Scientist: The site on UDP-glucose 6-dehydrogenase from Corynebacterium variabile sets a helix of mixed positive and negative charges beside a loop offering nonpolar side chains and exposed backbone. How does an antibody Fv satisfy both kinds of chemistry?

The target sequence is MLGHPVTVLGAAFKPGSDDVRDSPALSVAEALRADGARVMVYDPVAVENARRVFPELHYASTLEGALEGAEALVVATDWREFREMDPIASRRRVARPLVFDGRNCLPTDDWAAAGWDVRRIPQRPS

The starting antibody is VH: DVKLVESGGGLVKLGGSLKLSCAASGFTFSSHAMSWVRQTPEKRLELVATIYRSPSLTYHPDTMKGRFTISRDNAKNTLYLQMSSLKSEDTALYYCARGNYGTYSAMDYWGQGTTLTVSS VL: DVVMTQTPLSLPVSLGDPASISCRSSQSLSISDGTNALHWYLQKPGQSPKLLIYKASNRFSGVPDKFSGSGSGTDFTLKISRVEAEDQGVYFCSQSLQEPDTFGGGTKLEIK

Predicted starting complex, target first:
């Protein structure tokens, strides 16, 4: 993981909220950063709250910007935006088509057909 | 020339079943999320179900869950709604609506609707 | 679910006058890219709903520039600069930030 660009999709505790307290998404992002990854975080609503708690992480304002050059994606909050992602278009933005689906929310067969390595992460209790 | 044509509505008894269809043309059907939206006799609009570009990704509000199933056949450019255990409050005009491809998009094109009447 | 509240419920307007319709959401509709997941539709008598304004302020294709949308967060406004007979119908706001998409109760605009 050292120096590798990793994008974490989600920061809010749950979809539909800007609340980041006890966020599993930010815990994952911070753990990856502590292990030496270059971590980019994107969330449709919670970026400002996340920045206040973890100012050392990088934050994107758009999904497209967050994907650019990523060597791995981690889906950490199950926002409808992430479920609606086009795996073909997304593959063109990332440097490596590797995704860890931490919320089991992606259509695995569609992503695999587009050339993604789709992996699951064991879920933690909320 | 985006065109959405709903069909299959009619009169159905309480507890009955009915399947609605929506024929889509004039766009790449498989590239859009699609929804069923109903308009009640009181003229309120309610989401019934959404299906995303992947046919396995669907959403049903809790009030519809277990009774209504949205599906799509991308090869036939057709959207479906299977309805069962129908209640009087399901009486409405049912619209097929297209989501634009893009984040948090509006429903940019709607069909003319098909009427479901549930009688006792 | 996100509750969408429209005011007024009924809007009688003299021909040629401006009109203004308010929509309030039970939670913020702001997105990190600076847009808002708030849309406006018009349902003319006997017709299906048609999109007017998407993401709070963008006119849909073919919509005249007399229609404008504004607002952010929880408070949004649709304005019609000069009302004509063809503008009559029911105006709905909606949100697409959270499932399910939800709609306001509608504002019926009529020429008095």
């Amino acid at each position: 993981m050292l120096g590798h660009p990793v994008t974490v999709l989600g920061a809010a505790f749950k979809p539909g909220s800007d609340d980041v307290r006890d966020s599993p998404a930010l815990s994952v992002a911070e753990a990856l950063r502590a292990d030496g990854a270059r971590v980019m975080v994107y969330d449709p609503v919670a970026v400002e709250n996340a920045r206040r708690v973890f100012p050392e992480l990088h934050y994107a304002s758009t999904l497209e910007g967050a994907l650019e050059g990523a060597e791995a994606l981690v889906v950490a909050t199950d926002w409808r935006e992430f479920r609606e992602m086009d795996p073909i278009a997304s593959r063109r933005r990332v440097a490596r088509p590797l995704v860890f689906d931490g919320r089991n929310c992606l259509p695995t067969d569609d992503w695999a057909a587009a050339g993604w390595d789709v992996r699951r992460i064991p879920q933690r209790p909320s | 020339d985006v065109k959405l044509v709903e069909s299959g509505g009619g009169l159905v008894k309480l507890g009955g079943s009915l399947k609605l269809s929506c024929a889509a043309s004039g766009f790449t059907f498989s590239s859009h999320a699609m929804s069923w939206v109903r308009q009640t006799p009181e003229k309120r609009l309610e989401l019934v179900a959404t299906i995303y570009r992947s046919p396995s990704l669907t959403y049903h509000p809790d009030t519809m869950k277990g009774r209504f199933t949205i599906s799509r056949d991308n090869a036939k450019n057709t959207l479906y709604l299977q309805m069962s255990s129908l209640k009087s409050e399901d009486t409405a005009l049912y619209y097929c609506a297209r989501g634009n491809y893009g984040t948090y998009s509006a429903m940019d094109y709607w069909g003319q609707g098909t009427t479901l009447t549930v009688s006792s | 679910d996100v509750v969408m509240t429209q005011t007024p419920l009924s809007l009688p307007v003299s021909l040629g006058d401006p009109a203004s319709i308010s929509c309030r959401s039970s939670q913020s509709l702001s997105i990190s890219d600076g847009t808002n997941a708030l849309h406006w539709y018009l349902q003319k008598p006997g017709q299906s709903p048609k999109l007017l304004i998407y993401k709070a302020s963008n006119r849909f294709s073919g919509v005249p520039d007399k229609f404008s949308g504004s607002g952010s967060g929880t408070d949004f406004t649709l304005k019609i600069s000069r009302v004509e007979a063809e503008d009559q119908g029911v105006y709905f706001c909606s949100q697409s930030l959270q499932e399910p998409d939800t709609f306001g109760g509608g504002t019926k605009l009529e020429i008095k």

Colleague: We can compare mutants, bearing in mind that every structure and every effect on binding is computed rather than measured. H: and L: mark the antibody's heavy and light chains, target residues have no prefix, and numbering is sequential along each chain.

In the starting model, L:D101 and L:E99 form salt bridges with the helix residues R80 and R83, respectively, while heavy-chain loops meet E81 and E84. The light chain also reaches the target loop around P44 and V45.

Scientist: What happens with L:S32K in CDR-L1 and L:L97R in CDR-L3?

Colleague: Together they are predicted to be very harmful. L:S32 originally hydrogen-bonds to the backbone of D43 and P44, and L:L97 rests against V45. The mutant has no reliable placement on the target, so its contacts are unknown. Long, charged side chains may fit poorly against this loop, but either replacement could be responsible.

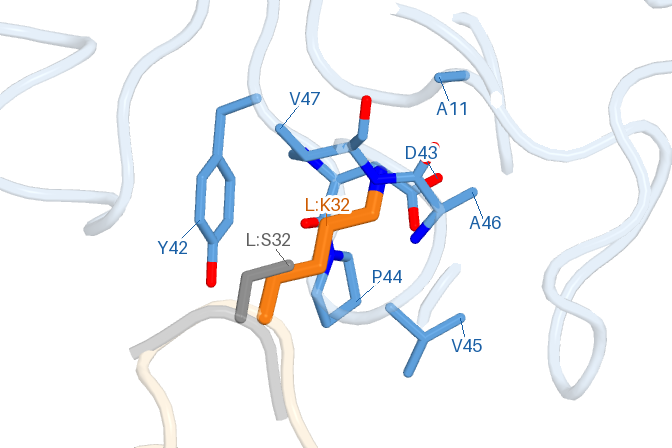
L:S32K is overlaid on the earlier pose near target D43, P44 and V45, with the old side chain gray, the new one orange and target residues blue. These views use one predicted model apiece and draw its polar contacts as dashes; some don't hold up in repeat predictions, and the text doesn't count them.

Scientist: What about L:E99Y with L:D101N, both in CDR-L3?

Colleague: This mutant is also predicted to be very harmful. It removes the negative charges paired with R83 and R80, and no dependable complex emerges. Tyrosine and asparagine can form hydrogen bonds but cannot balance an arginine's charge, which is a plausible cause.

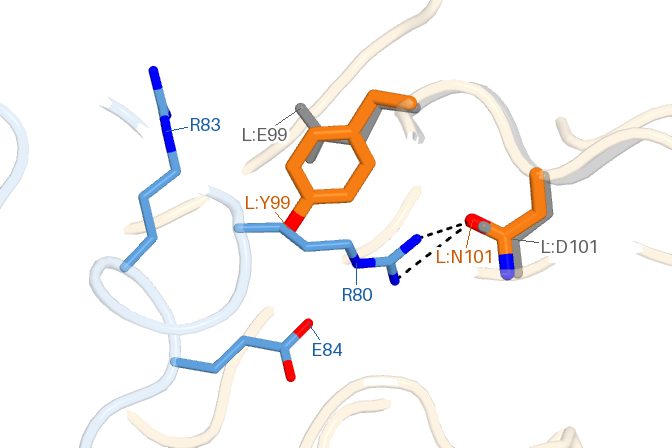
L:E99Y and L:D101N are shown with target R80, R83 and E84.

Scientist: How does L:Q27W in CDR-L1 fare alongside L:L97G?

Colleague: The prediction is that the pair is harmful. L:Q27 only grazes G16 to begin with, and tryptophan finds no lasting contact. Glycine gives up the leucine's packing against V45. That lost nonpolar contact seems the likelier cost, though the effects are not separated.

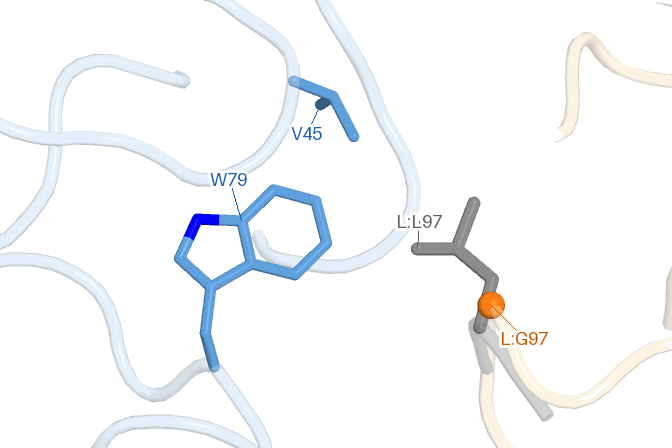
L:L97G is shown beside target V45 and W79.

Scientist: And H:Y104K alone, in CDR-H3?

Colleague: It is predicted to be harmless, with no clear gain. The tyrosine lies against P44, R80 and E81 and hydrogen-bonds to E81, whereas lysine makes a salt bridge with E81. Elsewhere, H:S105 gains a hydrogen bond to E84 and L:E99 stops packing against R80. These changes may roughly cancel, and the starting design remains the current lead.

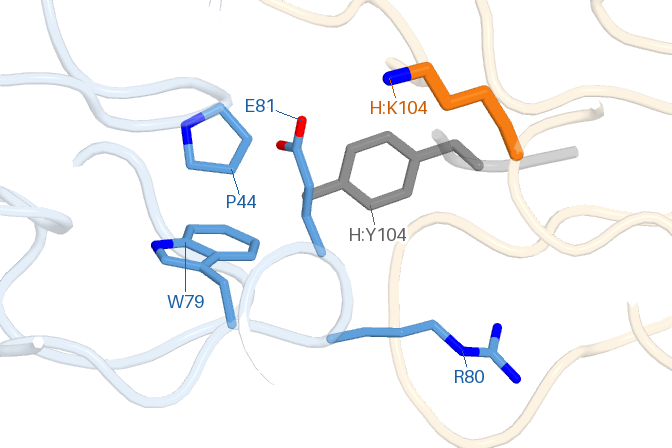
H:Y104K is shown among target P44, R80 and E81.

Scientist: Suppose H:T103W, also in CDR-H3, comes with L:L97I?

Colleague: That combination is predicted to be very harmful. In the current lead, H:T103 touches E81 and L:L97 touches V45, but the mutant cannot be positioned with confidence. Tryptophan may be too bulky, or isoleucine's branching near the backbone may spoil the fit. Neither can be blamed individually.

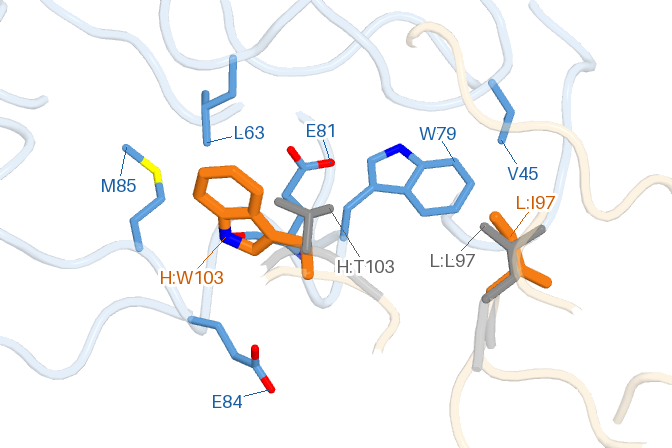
H:T103W and L:L97I appear with target V45, W79, E81 and E84.

Scientist: What does H:Y104H do?

Colleague: Histidine is predicted to be harmless, leaving the current lead in place. It keeps the hydrogen bond and packing with E81 while giving up the tyrosine's contacts with P44 and R80. Tyrosine, lysine and histidine all engage E81 and fare alike, suggesting that the wider packing is dispensable.

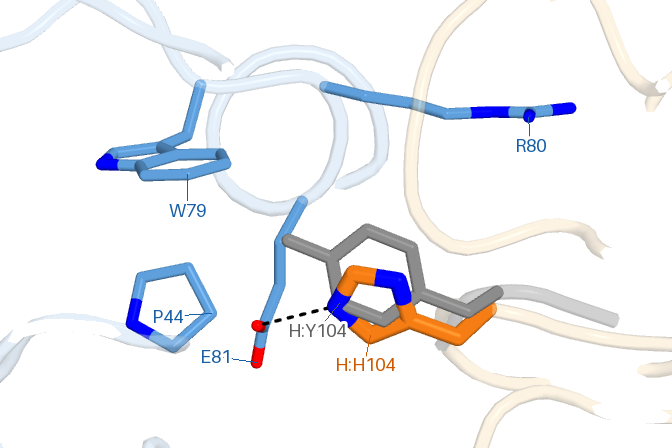
H:Y104H is shown with target P44, R80 and E81.

Scientist: How about H:G102S in CDR-H3 with L:I31M in CDR-L1?

Colleague: These are predicted to be helpful, and both enter the current lead. Their own contacts do not explain why. H:G102 brushes E84 while serine has no stable contact, and methionine touches P44 less than isoleucine does.

Around them, H:Y52 gains packing against R83, H:S105 a hydrogen bond to E84, and L:S32 packing against V47. H:Y104 loses its packing against P44 and R80 and its hydrogen bond to E81. The benefit may come from the loops settling differently.

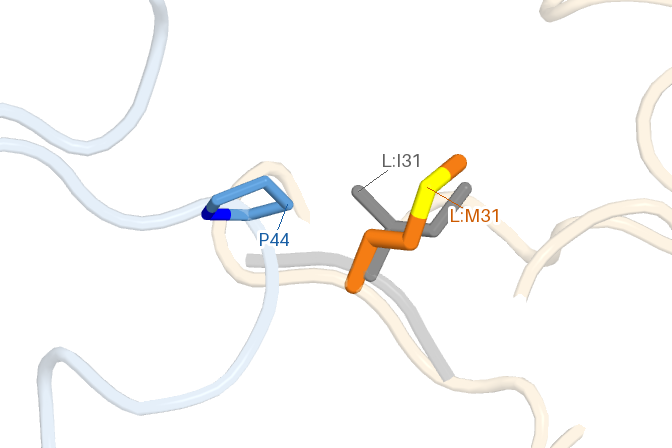
L:I31M is shown next to target P44.

Scientist: From there, what follows from L:Q27T and L:D101Y?

Colleague: The mutant is predicted to be harmful and is set aside. Threonine loses the faint contact with G16. Tyrosine hydrogen-bonds to R80 and lies against it, but the aspartate's salt bridge is gone. H:Y104 also regains its bond to E81, while H:Y52 loses contact with R83. As with L:D101N, a neutral side chain may be a poor substitute for the acid.

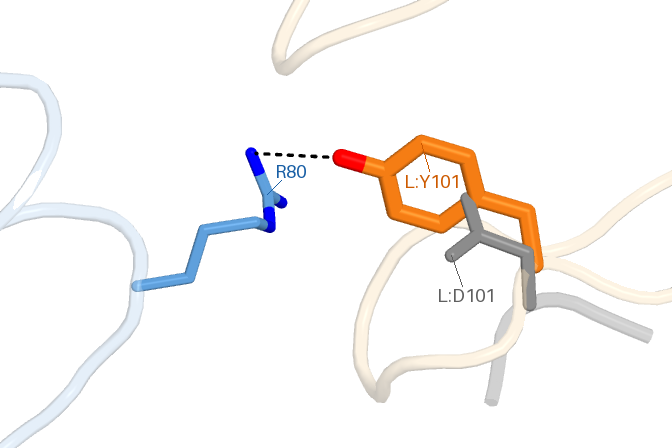
L:D101Y is shown with target R80.

Scientist: What of H:Y52F in CDR-H2 together with L:S30R in CDR-L1?

Colleague: They are predicted to be harmless, about level with the current lead, and are not kept. H:Y52 packs against R80, R83 and E84, and phenylalanine retains the R83 and E84 contacts. Arginine, like the serine it replaces, only skims V45. The ring at H:52 appears able to serve without its hydroxyl.

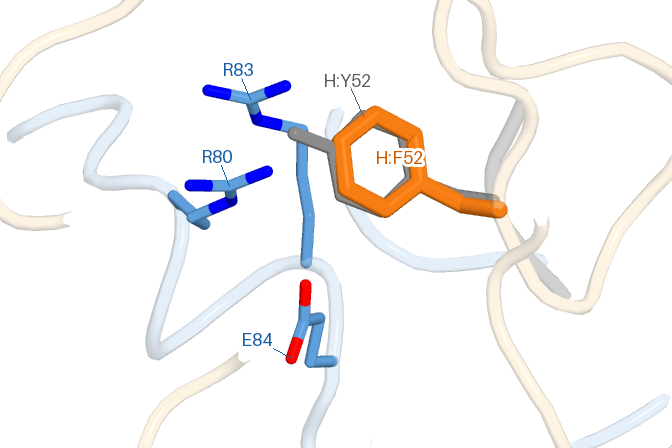
H:Y52F is shown among target R80, R83 and E84.

Scientist: And H:Y52K with L:S32G?

Colleague: Those are predicted to be very harmful. The current lead has the H:Y52 ring against the helix, while L:S32 bonds to the backbone of D43, P44 and V45 and touches V47. The mutant gives no trustworthy arrangement to compare. Lysine might be repelled by R80 and R83, and glycine removes a hydroxyl and may loosen CDR-L1.

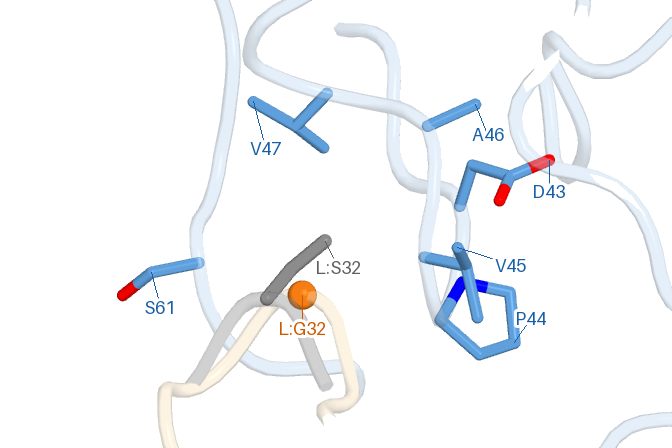
L:S32G is overlaid on the earlier pose near target D43, P44, V45 and V47.

Scientist: What is the effect of H:S105F in CDR-H3?

Colleague: Phenylalanine is predicted to be helpful and joins the current lead. The serine's hydrogen bonds to R80 and E84 give way to packing against R80, E81 and E84. H:R53 also gains a salt bridge, a backbone hydrogen bond and packing with E84.

As a lone replacement, it earns the credit. Arginine and glutamate carry their charges on hydrocarbon stems, so the ring probably benefits by covering those stems, and perhaps by helping E84 meet H:R53.

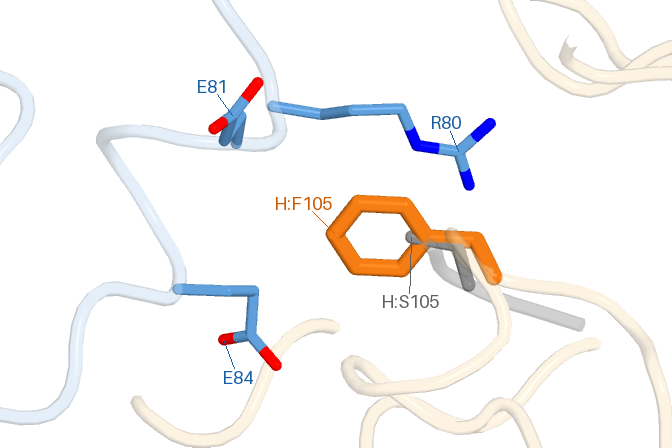
H:S105F is shown with target R80, E81 and E84.

Scientist: Where does H:R53N in CDR-H2, combined with L:L97D, leave things?

Colleague: The pair is predicted to be very harmful. H:R53 holds E84 and bonds to the M85 backbone, and L:L97 covers V45, but the mutant's placement is too uncertain to assign contacts. Asparagine lacks arginine's reach and charge, while aspartate would put a charge against a nonpolar side chain. Either could account for the loss.

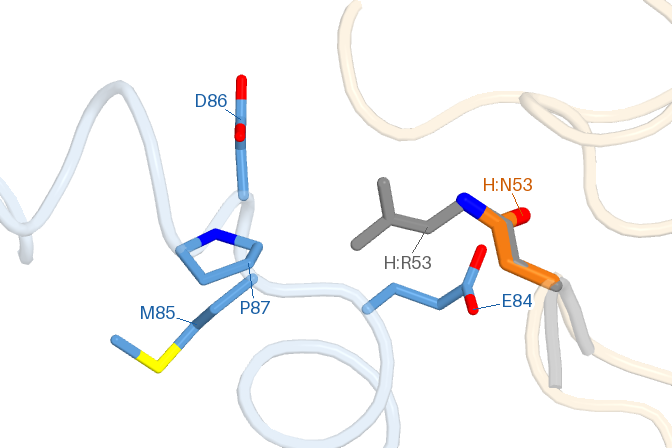
H:R53N is overlaid on the earlier pose beside target E84, M85 and D86.

Scientist: How do H:T103S and L:S32T compare with the current lead?

Colleague: They are predicted to be helpful, and both are carried forward. At H:103, neither threonine nor serine now has a persistent target contact. L:T32 keeps the bonds to the D43 and P44 backbone and the contact with V47, loses the bond to V45, and adds packing against Y42, P44 and S61.

Threonine retains a hydroxyl and adds a methyl group, so it may fill this space better while preserving the polar fit. That would agree with the lysine and glycine mutants, although H:T103S could contribute indirectly.

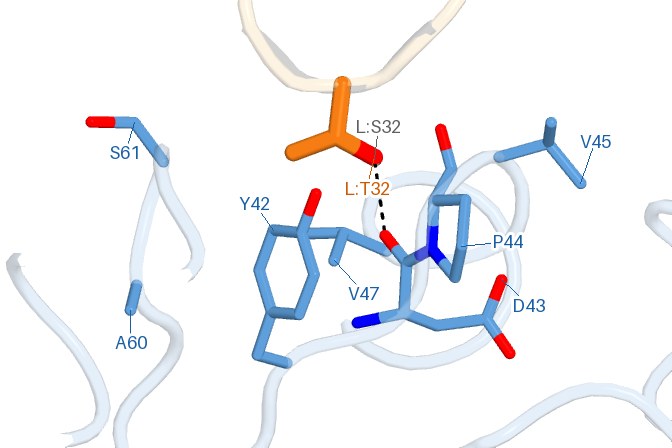
L:S32T is shown among target Y42, D43, P44, V47 and S61.

Scientist: What happens with L:S96R and L:D101N in CDR-L3?

Colleague: This mutant is predicted to be very harmful. R80 ordinarily meets the backbone of L:S96 and the charge of L:D101, and with these replacements no convincing complex is found. Removing the acid while adding a nearby positive charge probably makes the surroundings inhospitable to R80.

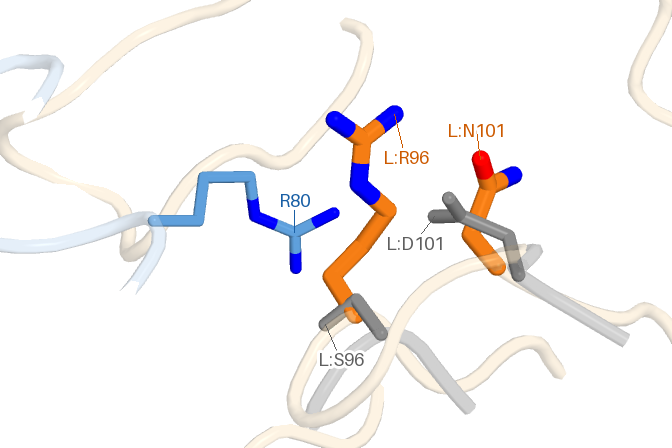
L:S96R and L:D101N are shown with target R80.

Scientist: Which design comes out best overall?

Colleague: The one carrying H:G102S, H:T103S, H:S105F, L:I31M and L:S32T. It is predicted to be far better than the start, with a confidently modelled interface.

Its sequence is VH: DVKLVESGGGLVKLGGSLKLSCAASGFTFSSHAMSWVRQTPEKRLELVATIYRSPSLTYHPDTMKGRFTISRDNAKNTLYLQMSSLKSEDTALYYCARGNYSSYFAMDYWGQGTTLTVSS VL: DVVMTQTPLSLPVSLGDPASISCRSSQSLSMTDGTNALHWYLQKPGQSPKLLIYKASNRFSGVPDKFSGSGSGTDFTLKISRVEAEDQGVYFCSQSLQEPDTFGGGTKLEIK

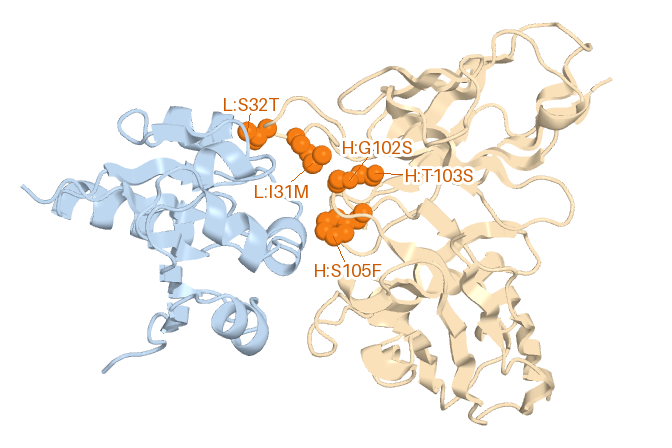
The whole final complex is shown with the target pale blue, the antibody pale orange and the side chains that differ from the start as orange spheres.

Scientist: So what does this target want from a binder?

Colleague: At the helix, the predictions favor complementary charges with aromatic packing: acids at L:101 and L:99 for R80 and R83, arginine at H:53 for E84, phenylalanine at H:105, and tyrosine or phenylalanine at H:52. H:104 tolerates several side chains that engage E81. At the loop, they favor a small hydroxyl-bearing residue at L:32, especially threonine, and leucine at L:97 against V45.

They argue against neutralizing the CDR-L3 acids, shortening H:R53, replacing L:L97, or introducing tryptophan at H:103, glycine at L:32, or positive charge at L:32, L:96 or H:52. Those warnings all come from paired replacements, so each is tentative. The clearest individual gain in the predictions comes from laying an aromatic ring at H:105 across R80, E81 and E84.